The target is citrate lyase acyl carrier protein, from bacteria.

Target sequence: MEIIKDALAGTLESSDVMVRIGPCDEPGIHLELESLVKQQFGNAIERVARETLAKLGVERAHVVIDDKGALECVLRARVQAAVMRAAEQTEIQWGAI

Starting nanobody, numbered sequentially along the chain: QVQLQESGGGLVQAGGSLRLSCTTSGLTLSRSFLSWFRQAPGEEREFVGAISGSDGYTDYADSVKGRFTISRDNAKNTFYLQMNSLKTEDTAVYYCAADSRGYSTSSRWTYYWGQGTQVTVSS

Co-folded model of the target and the binder:
Amino acid sequence: MEIIKDALAGTLESSDVMVRIGPCDEPGIHLELESLVKQQFGNAIERVARETLAKLGVERAHVVIDDKGALECVLRARVQAAVMRAAEQTEIQWGAI
Amino acid sequence: QVQLQESGGGLVQAGGSLRLSCTTSGLTLSRSFLSWFRQAPGEEREFVGAISGSDGYTDYADSVKGRFTISRDNAKNTFYLQMNSLKTEDTAVYYCAADSRGYSTSSRWTYYWGQGTQVTVSS
Repeated sequence: MEIIKDALAGTLESSDVMVRIGPCDEPGIHLELESLVKQQFGNAIERVARETLAKLGVERAHVVIDDKGALECVLRARVQAAVMRAAEQTEIQWGAI
Repeated sequence: QVQLQESGGGLVQAGGSLRLSCTTSGLTLSRSFLSWFRQAPGEEREFVGAISGSDGYTDYADSVKGRFTISRDNAKNTFYLQMNSLKTEDTAVYYCAADSRGYSTSSRWTYYWGQGTQVTVSS
């Protein structure tokens, strides 16, 4: 999927994660992570996020993750929702034909 | 220079309504993720809700869902928190925040905070 607009998914509540995504002119995923559990789980959070983006075919994006202790399944869901919304203009144009 | 300023706080009776405003300068709301937070005395700052400046998508904390509504007016550089059916538990200092991309499309977002406005809900 191509990231064509800024989008968010999730909240900053306890046990949730907010994922923000936007277009990036530079190749690759430029990921910034803030997490309440960054020291212990930061590598796992980043890995899960990057795996999810790769499965969705995202090759370039600016991504910010603010984690408040989300389960991995919640993180995957928020990344997926953010991507789907950020690619929505391409899907909307495609679906509007 | 980016500035955020809350207004509209005050004293209100339980069951009442209040509308907070966050007036911004030095940022582009349509390129911002706009949030409301609150902090009661002796408590940690908690998330209330957020709005995407680009498409108006909103998400809320479970404790305020259905009672609070976030909106924005990009032309006025202002976003709002409409608080309905207020409870004494909603008493807090309310902060607006923006996570905004700077002046470059390849830059990461930059975080900015308001100074806070007191909301007091009496029984």

All structures here are computer models, and every effect on binding is predicted from them rather than measured.

The first design is D59Q+T105S. The binder's D59, in CDR2, rests against target T11, while T105 in CDR3 only grazes target D25. Predicted binding is improved, and this becomes the current lead. Q59 lies against target L8 and G10 and S105 meets target E26, although binder W109 loses contact with target R20. The longer, neutral glutamine may suit the surface around L8, but the two replacements are not tested separately.

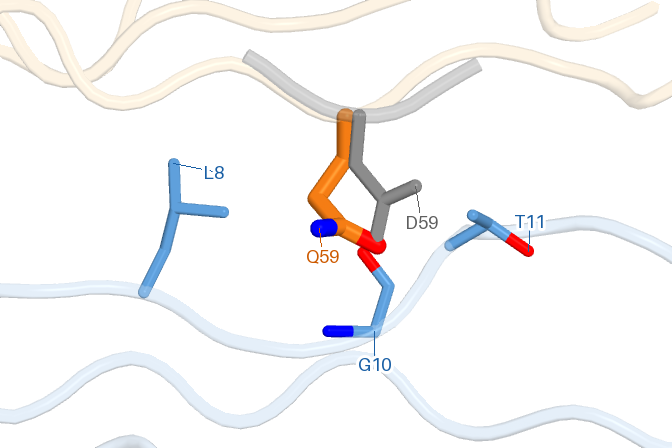
D59Q with target L8, G10 and T11; in close-ups the old side chain is gray, the new one orange and the target's residues blue. Here and below, any dashes link polar atoms that lie close in one sampled model; the discussion ignores those that don't recur across predictions.

In S54R+S107P, the CDR2 serine being replaced hydrogen-bonds to the backbone of target D6, and the CDR3 serine lightly touches target H62. The design comes out far behind in the prediction, with no reliable bound structure. Arginine may be too large for a close backbone contact, or proline may distort CDR3.

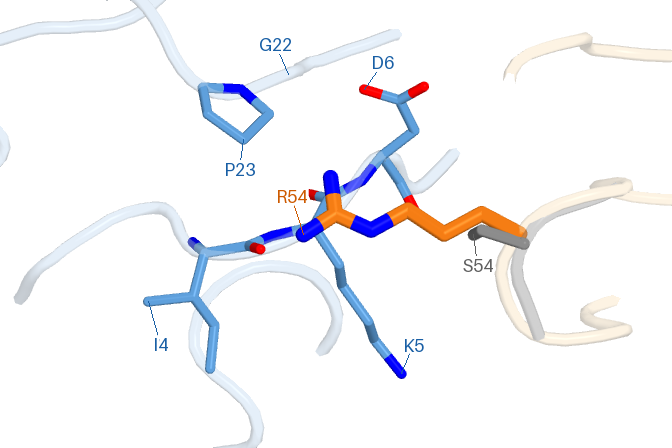
S54R, laid onto the earlier design's pose, with target I4, K5, D6, G22 and P23.

S54K+R108P changes the same CDR2 serine along with CDR3's R108, which in the current lead just brushes target E32. The predicted effect is strongly negative, and the model cannot settle on a placement. Lysine would bring a positive charge near target K5 and proline restricts the loop backbone, so either could be responsible.

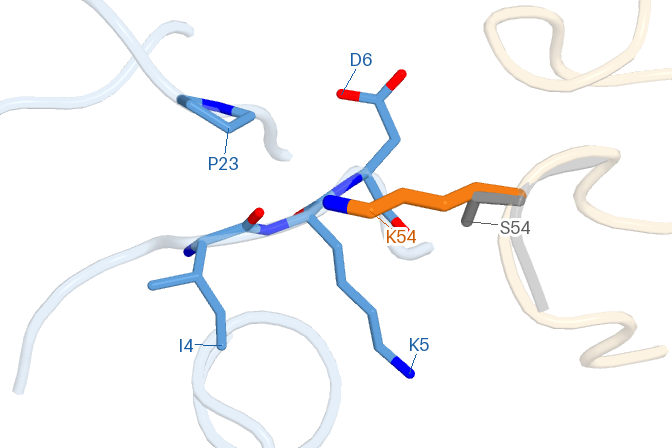
S54K, laid onto the earlier design's pose, with target I4, K5, D6 and P23.

Y57W replaces a CDR2 tyrosine that lies against target L8 and R85 and hydrogen-bonds to the latter. Predicted binding is reduced. Tryptophan stays against R85 but loses both the hydrogen bond and the L8 contact, suggesting that its larger ring fits this spot poorly.

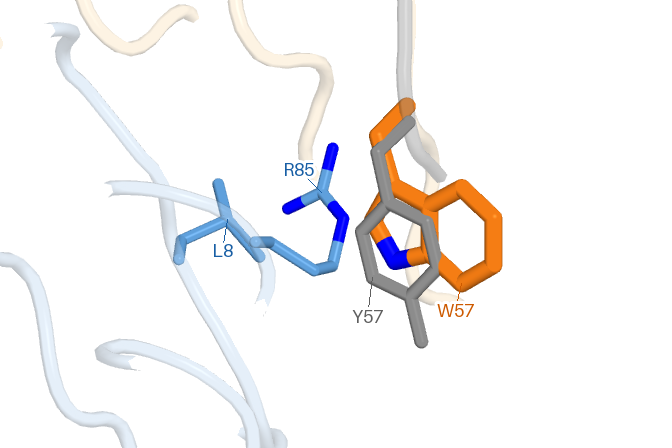
Y57W with target L8 and R85.

S104F+S105T alters neighbors in CDR3: S104 grazes target H62, and S105 sits against target E26. Predicted binding is essentially unchanged, so the current lead stays. F104 finds no lasting partner and T105 only skims H62. In CDR2, D55 gains a salt bridge to target R85 and Q59 a hydrogen bond to the target G10 backbone, while Y57 loses its bond to R85. These shifts may roughly cancel.

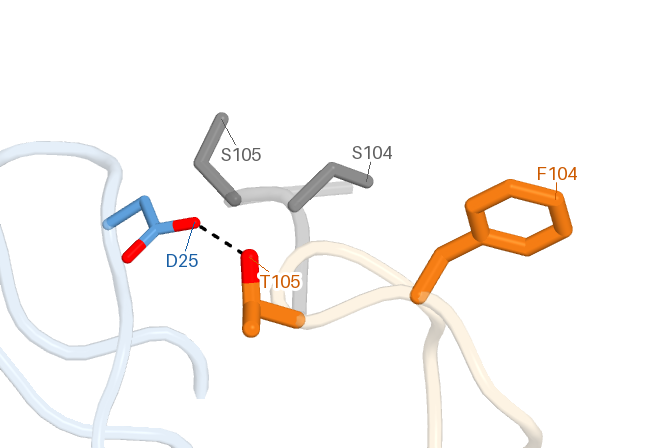
S105T+S104F, with the old binder laid onto the new pose, beside target D25.

Y57F+Y103R removes the hydroxyl through which binder Y57 bonds to target R85, and replaces a CDR3 tyrosine that has slight contact with target D25. This design comes out ahead in the prediction and becomes the current lead. F57 keeps the contacts with target L8 and R85, so the ring appears to matter more than the hydroxyl. R103 has no steady partner, but binder S105 now hydrogen-bonds to D25, and the S106 backbone to target H62. The gain could come from either loop.

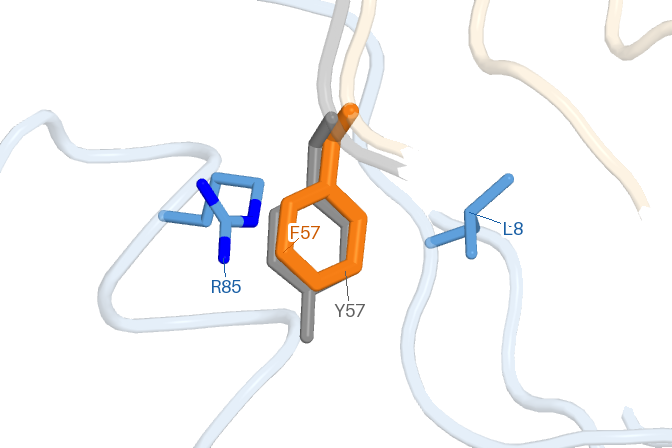
Y57F with target L8 and R85.

I51A+D55N makes two replacements in CDR2, where I51 is in marginal contact with target L8 and D55 forms a salt bridge with target K5. Predicted binding is sharply reduced, and no dependable complex emerges. Asparagine cannot supply the charge for that bridge, and shrinking I51 may remove internal support for the loop.

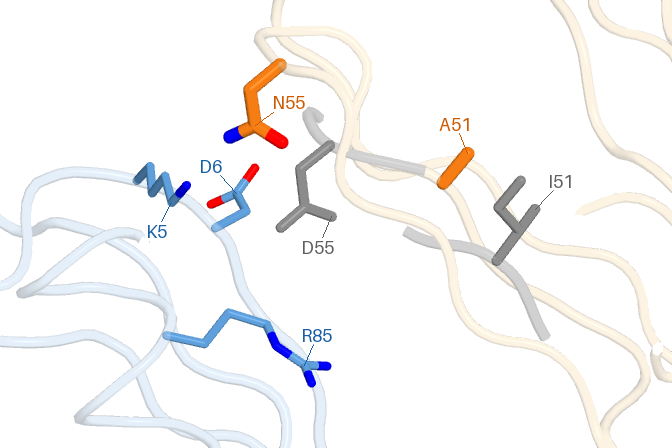
D55N+I51A with target K5, D6 and R85.

R31N+F57L pairs a change at CDR1's R31, which in the current lead only grazes target D6, with one at the ring resting on target L8 and R85. The predicted effect is large and negative, and the binding position becomes uncertain. Leucine may be a poor substitute for a flat ring, though losing a positive charge near D6 could also count.

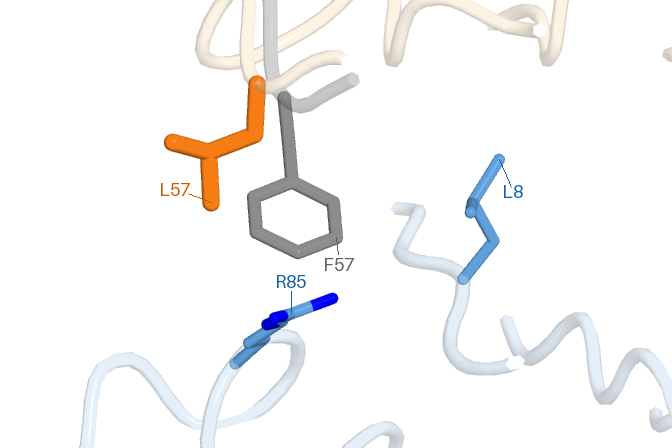
F57L with target L8 and R85.

S30V+S107F replaces two peripheral serines, one in CDR1 brushing target D6 and one in CDR3 brushing target H62. The design comes out about level in the prediction and is not carried forward. V30 remains peripheral. F107 settles against H62, but hydrogen bonds from binder S105 to target D25 and from the S105 and S106 backbone to H62 disappear. The new packing seems merely to offset them.

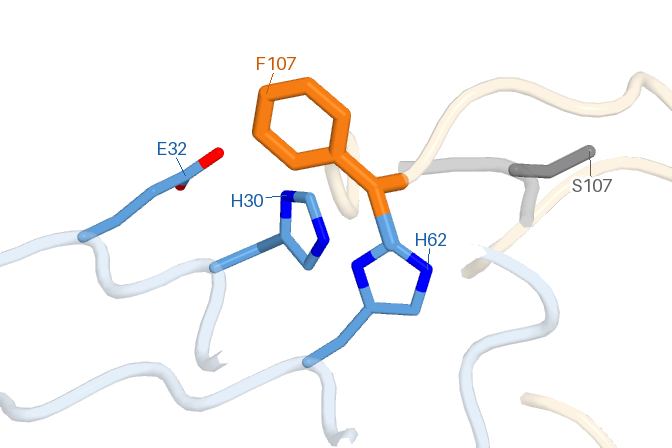
S107F with target H30, E32 and H62.

S52G removes a small CDR2 side chain that sits against target L8. By itself, this greatly reduces predicted binding. Glycine hardly reaches L8, and nearby binder S54 loses its hydrogen bond to the target D6 backbone. CDR3 also shifts, with R103 and S104 gaining bonds to target D25 and H62 as S105 loses them. The serine probably both fills space and steadies CDR2, which glycine would leave more flexible.

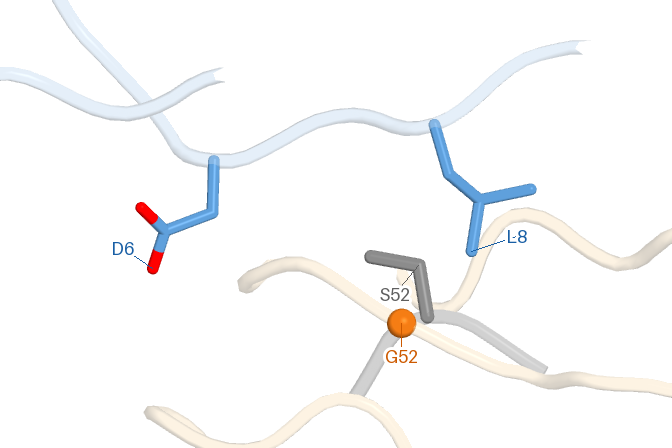
S52G with target D6 and L8.

D99L replaces a CDR3 aspartate that lies against target R20 and forms a salt bridge with it. The predicted effect is positive, making this the current lead. Leucine keeps contact with R20 and also reaches target V64, while binder Y111 gains a hydrogen bond to R20. A nonpolar side chain likely suits the valine and the arginine's hydrocarbon stem, with Y111 providing a polar partner. A salt bridge is therefore not always the favored way to meet a charged residue.

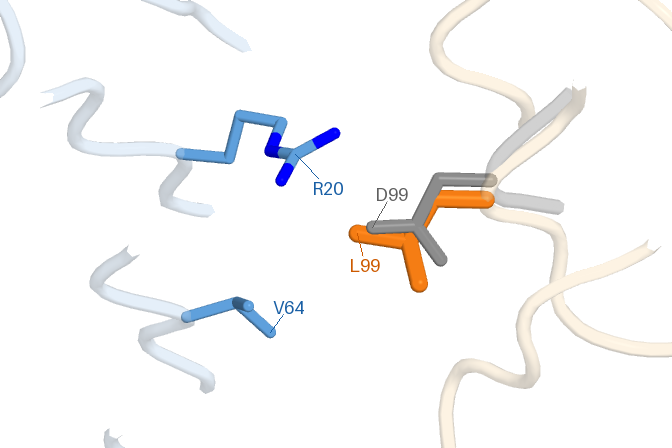
D99L with target R20 and V64.

S54E+W109N changes the serine bonded to the target D6 backbone and the CDR3 tryptophan resting on target V64. Predicted binding falls a long way. E54 keeps the backbone bond and touches target K5, but puts its negative charge near D6. N109 touches V64 and hydrogen-bonds to target E32. Binder R103 gains a salt bridge to target D25, yet R101 loses its links to target D6 and P23, and R108 its salt bridge to E32. Charge repulsion and a CDR3 rearranged without its large ring are both plausible causes.

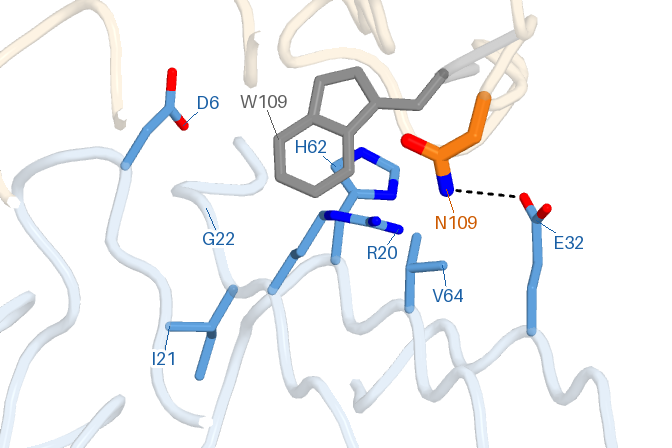
W109N with target D6, R20, I21, G22, E32, H62 and V64.

F33I+W109L swaps two aromatic residues for aliphatic ones. F33, in CDR1, spans target D6, A7, L8 and R20, and W109 covers target V64. The design lands far behind in the prediction, without a trustworthy pose. Both new side chains are hydrophobic, which suggests that size and shape matter at one or both positions.

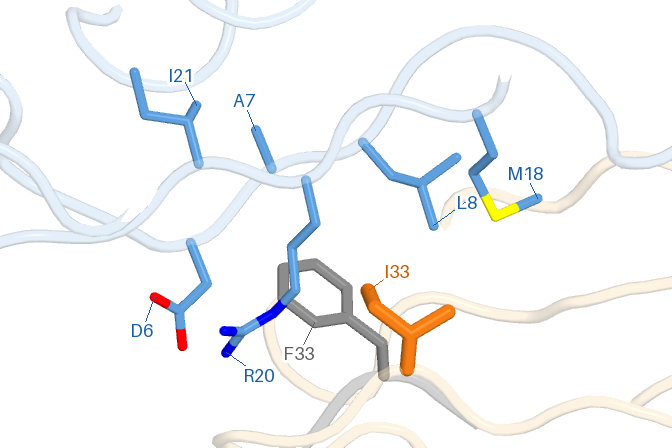
F33I with target D6, A7, L8, M18, R20 and I21.

A50W enlarges a CDR2 alanine that lightly touches target L8 and M18. The predicted effect is strongly negative, and the model finds no convincing way to dock the binder. There is probably too little room for tryptophan: a light contact need not mean there is a cavity to fill.

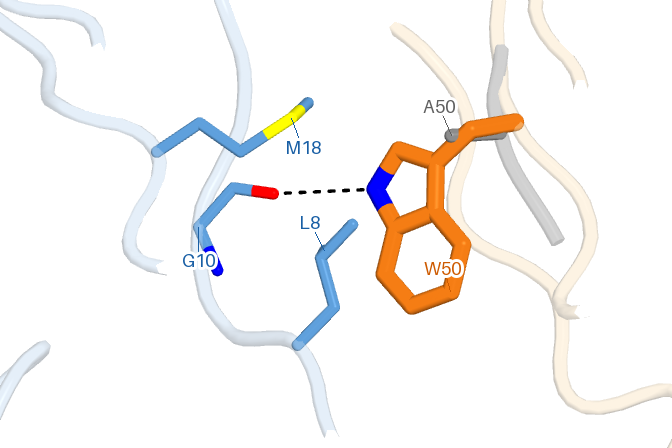
A50W with target L8, G10 and M18.

F57H+Q59D alters the ring against target L8 and R85 and restores the original aspartate in place of Q59, which touches target L8 and G10 and bonds to the G10 backbone. Predicted binding is reduced. H57 retains both partners, and D59 keeps the G10 bond but no longer reaches L8. Binder S105 and S106 add contacts at target D25 and E26. A more polar, less complete covering of L8 may explain the decline, in keeping with the first design.

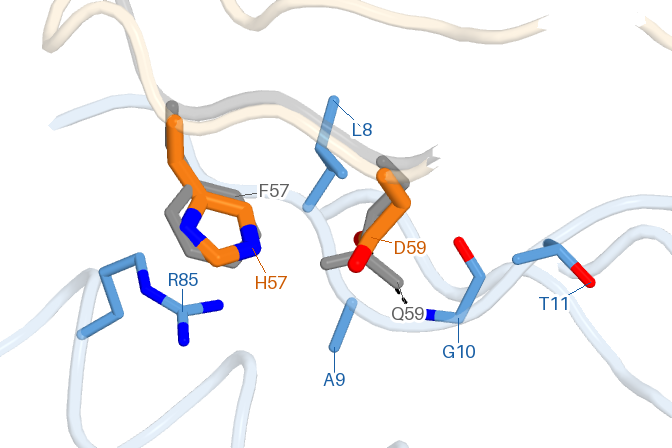
Q59D+F57H with target L8, A9, G10, T11 and R85.

F33L+L99I changes two binder residues that meet target R20. F33 also covers target D6, A7 and L8, and L99 reaches target V64. This design trails far behind in the prediction and yields no reliable complex. Leucine lacks the ring's broad face, and isoleucine branches closer to the backbone than leucine does, so either may spoil the fit.

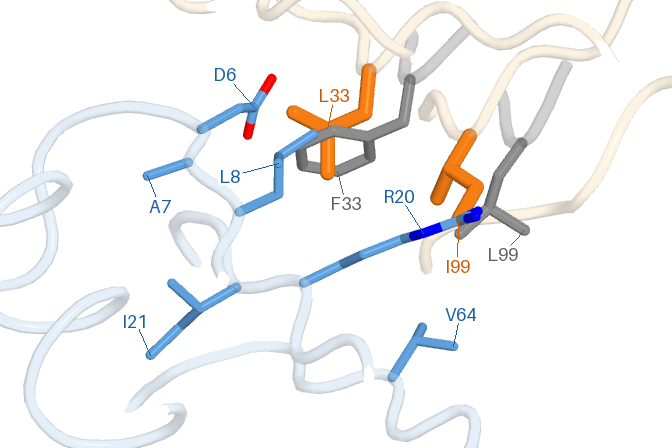
F33L+L99I with target D6, A7, L8, R20, I21 and V64.

D55E+R108A involves two salt bridges, from binder D55 to target K5 and from binder R108 to target E32. Predicted binding is heavily reduced, with the binder's placement left in doubt. Alanine cannot pair with E32, and glutamate, though still negative, may be too long for the K5 site.

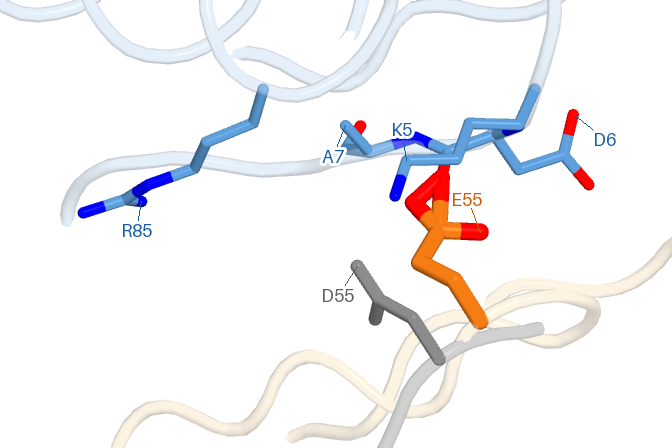
D55E with target K5, D6, A7 and R85.

S32M+R101L replaces a CDR1 serine that grazes target D6 and a CDR3 arginine that forms a salt bridge with D6 and hydrogen-bonds to the target P23 backbone. The predicted effect is negative. M32 makes no consistent contact, while L101 lies against target I21, H62 and V64. Binder R103 and S104 pick up contacts with target P23, D25 and H62. These gains apparently do not repay the loss of arginine's polar links, though M32 may contribute.

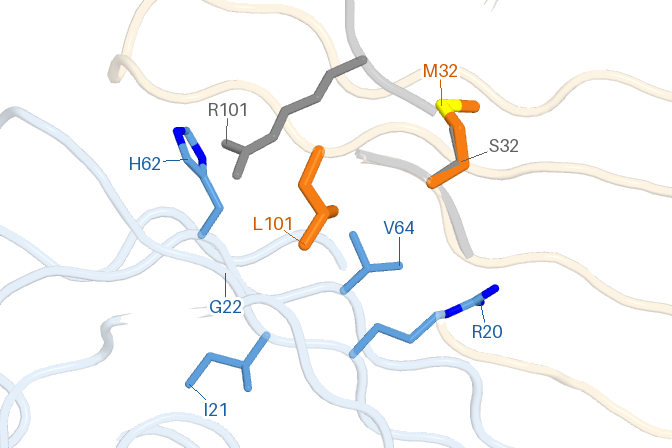
R101L+S32M, with the old binder laid onto the new pose, beside target R20, I21, G22, H62 and V64.

The best design overall carries Y57F+D59Q+D99L+Y103R+T105S. It comes out far ahead of the starting nanobody in the prediction, and its interface is modelled with confidence.

Final sequence: QVQLQESGGGLVQAGGSLRLSCTTSGLTLSRSFLSWFRQAPGEEREFVGAISGSDGFTQYADSVKGRFTISRDNAKNTFYLQMNSLKTEDTAVYYCAALSRGRSSSSRWTYYWGQGTQVTVSS

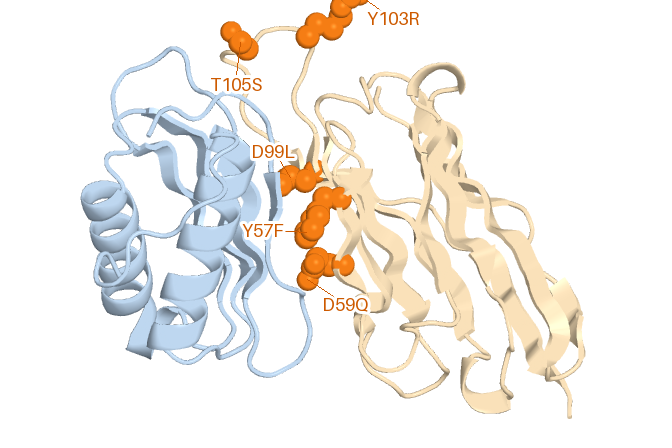
The whole final complex, with the target pale blue, the binder pale orange and side chains that differ from the start as orange spheres.

The predictions favor a binder that closely covers the target's strand around L8. That means phenylalanine at binder positions 33 and 57, glutamine at 59 reaching L8 and the G10 backbone, and small residues at 50 and 52, with serine preferred to glycine at 52. Framework F37 and F47 extend the contact across target T11, L12 and M18, and A61 and D62 meet target E13, though none of these four is varied. Around target R20 and V64, the favored arrangement is nonpolar packing from binder L99 and W109, with Y111 hydrogen-bonding to target R20 and D66.

The favored polar contacts pair binder D55 with target K5, S54 with the D6 backbone, R101 with D6 and the P23 backbone, S105 with D25, and R108 with E32. The predictions argue against tryptophan at 50 or 57 and glycine at 52, each tested alone. From paired replacements only, they also discourage long charged side chains at 54, proline at 107 or 108, loss of the rings at 33, 57 and 109, and disturbing the salt bridges at 55, 101 and 108. Added hydrophobic bulk at 30, 104 and 107 brings no predicted gain in the combinations tried.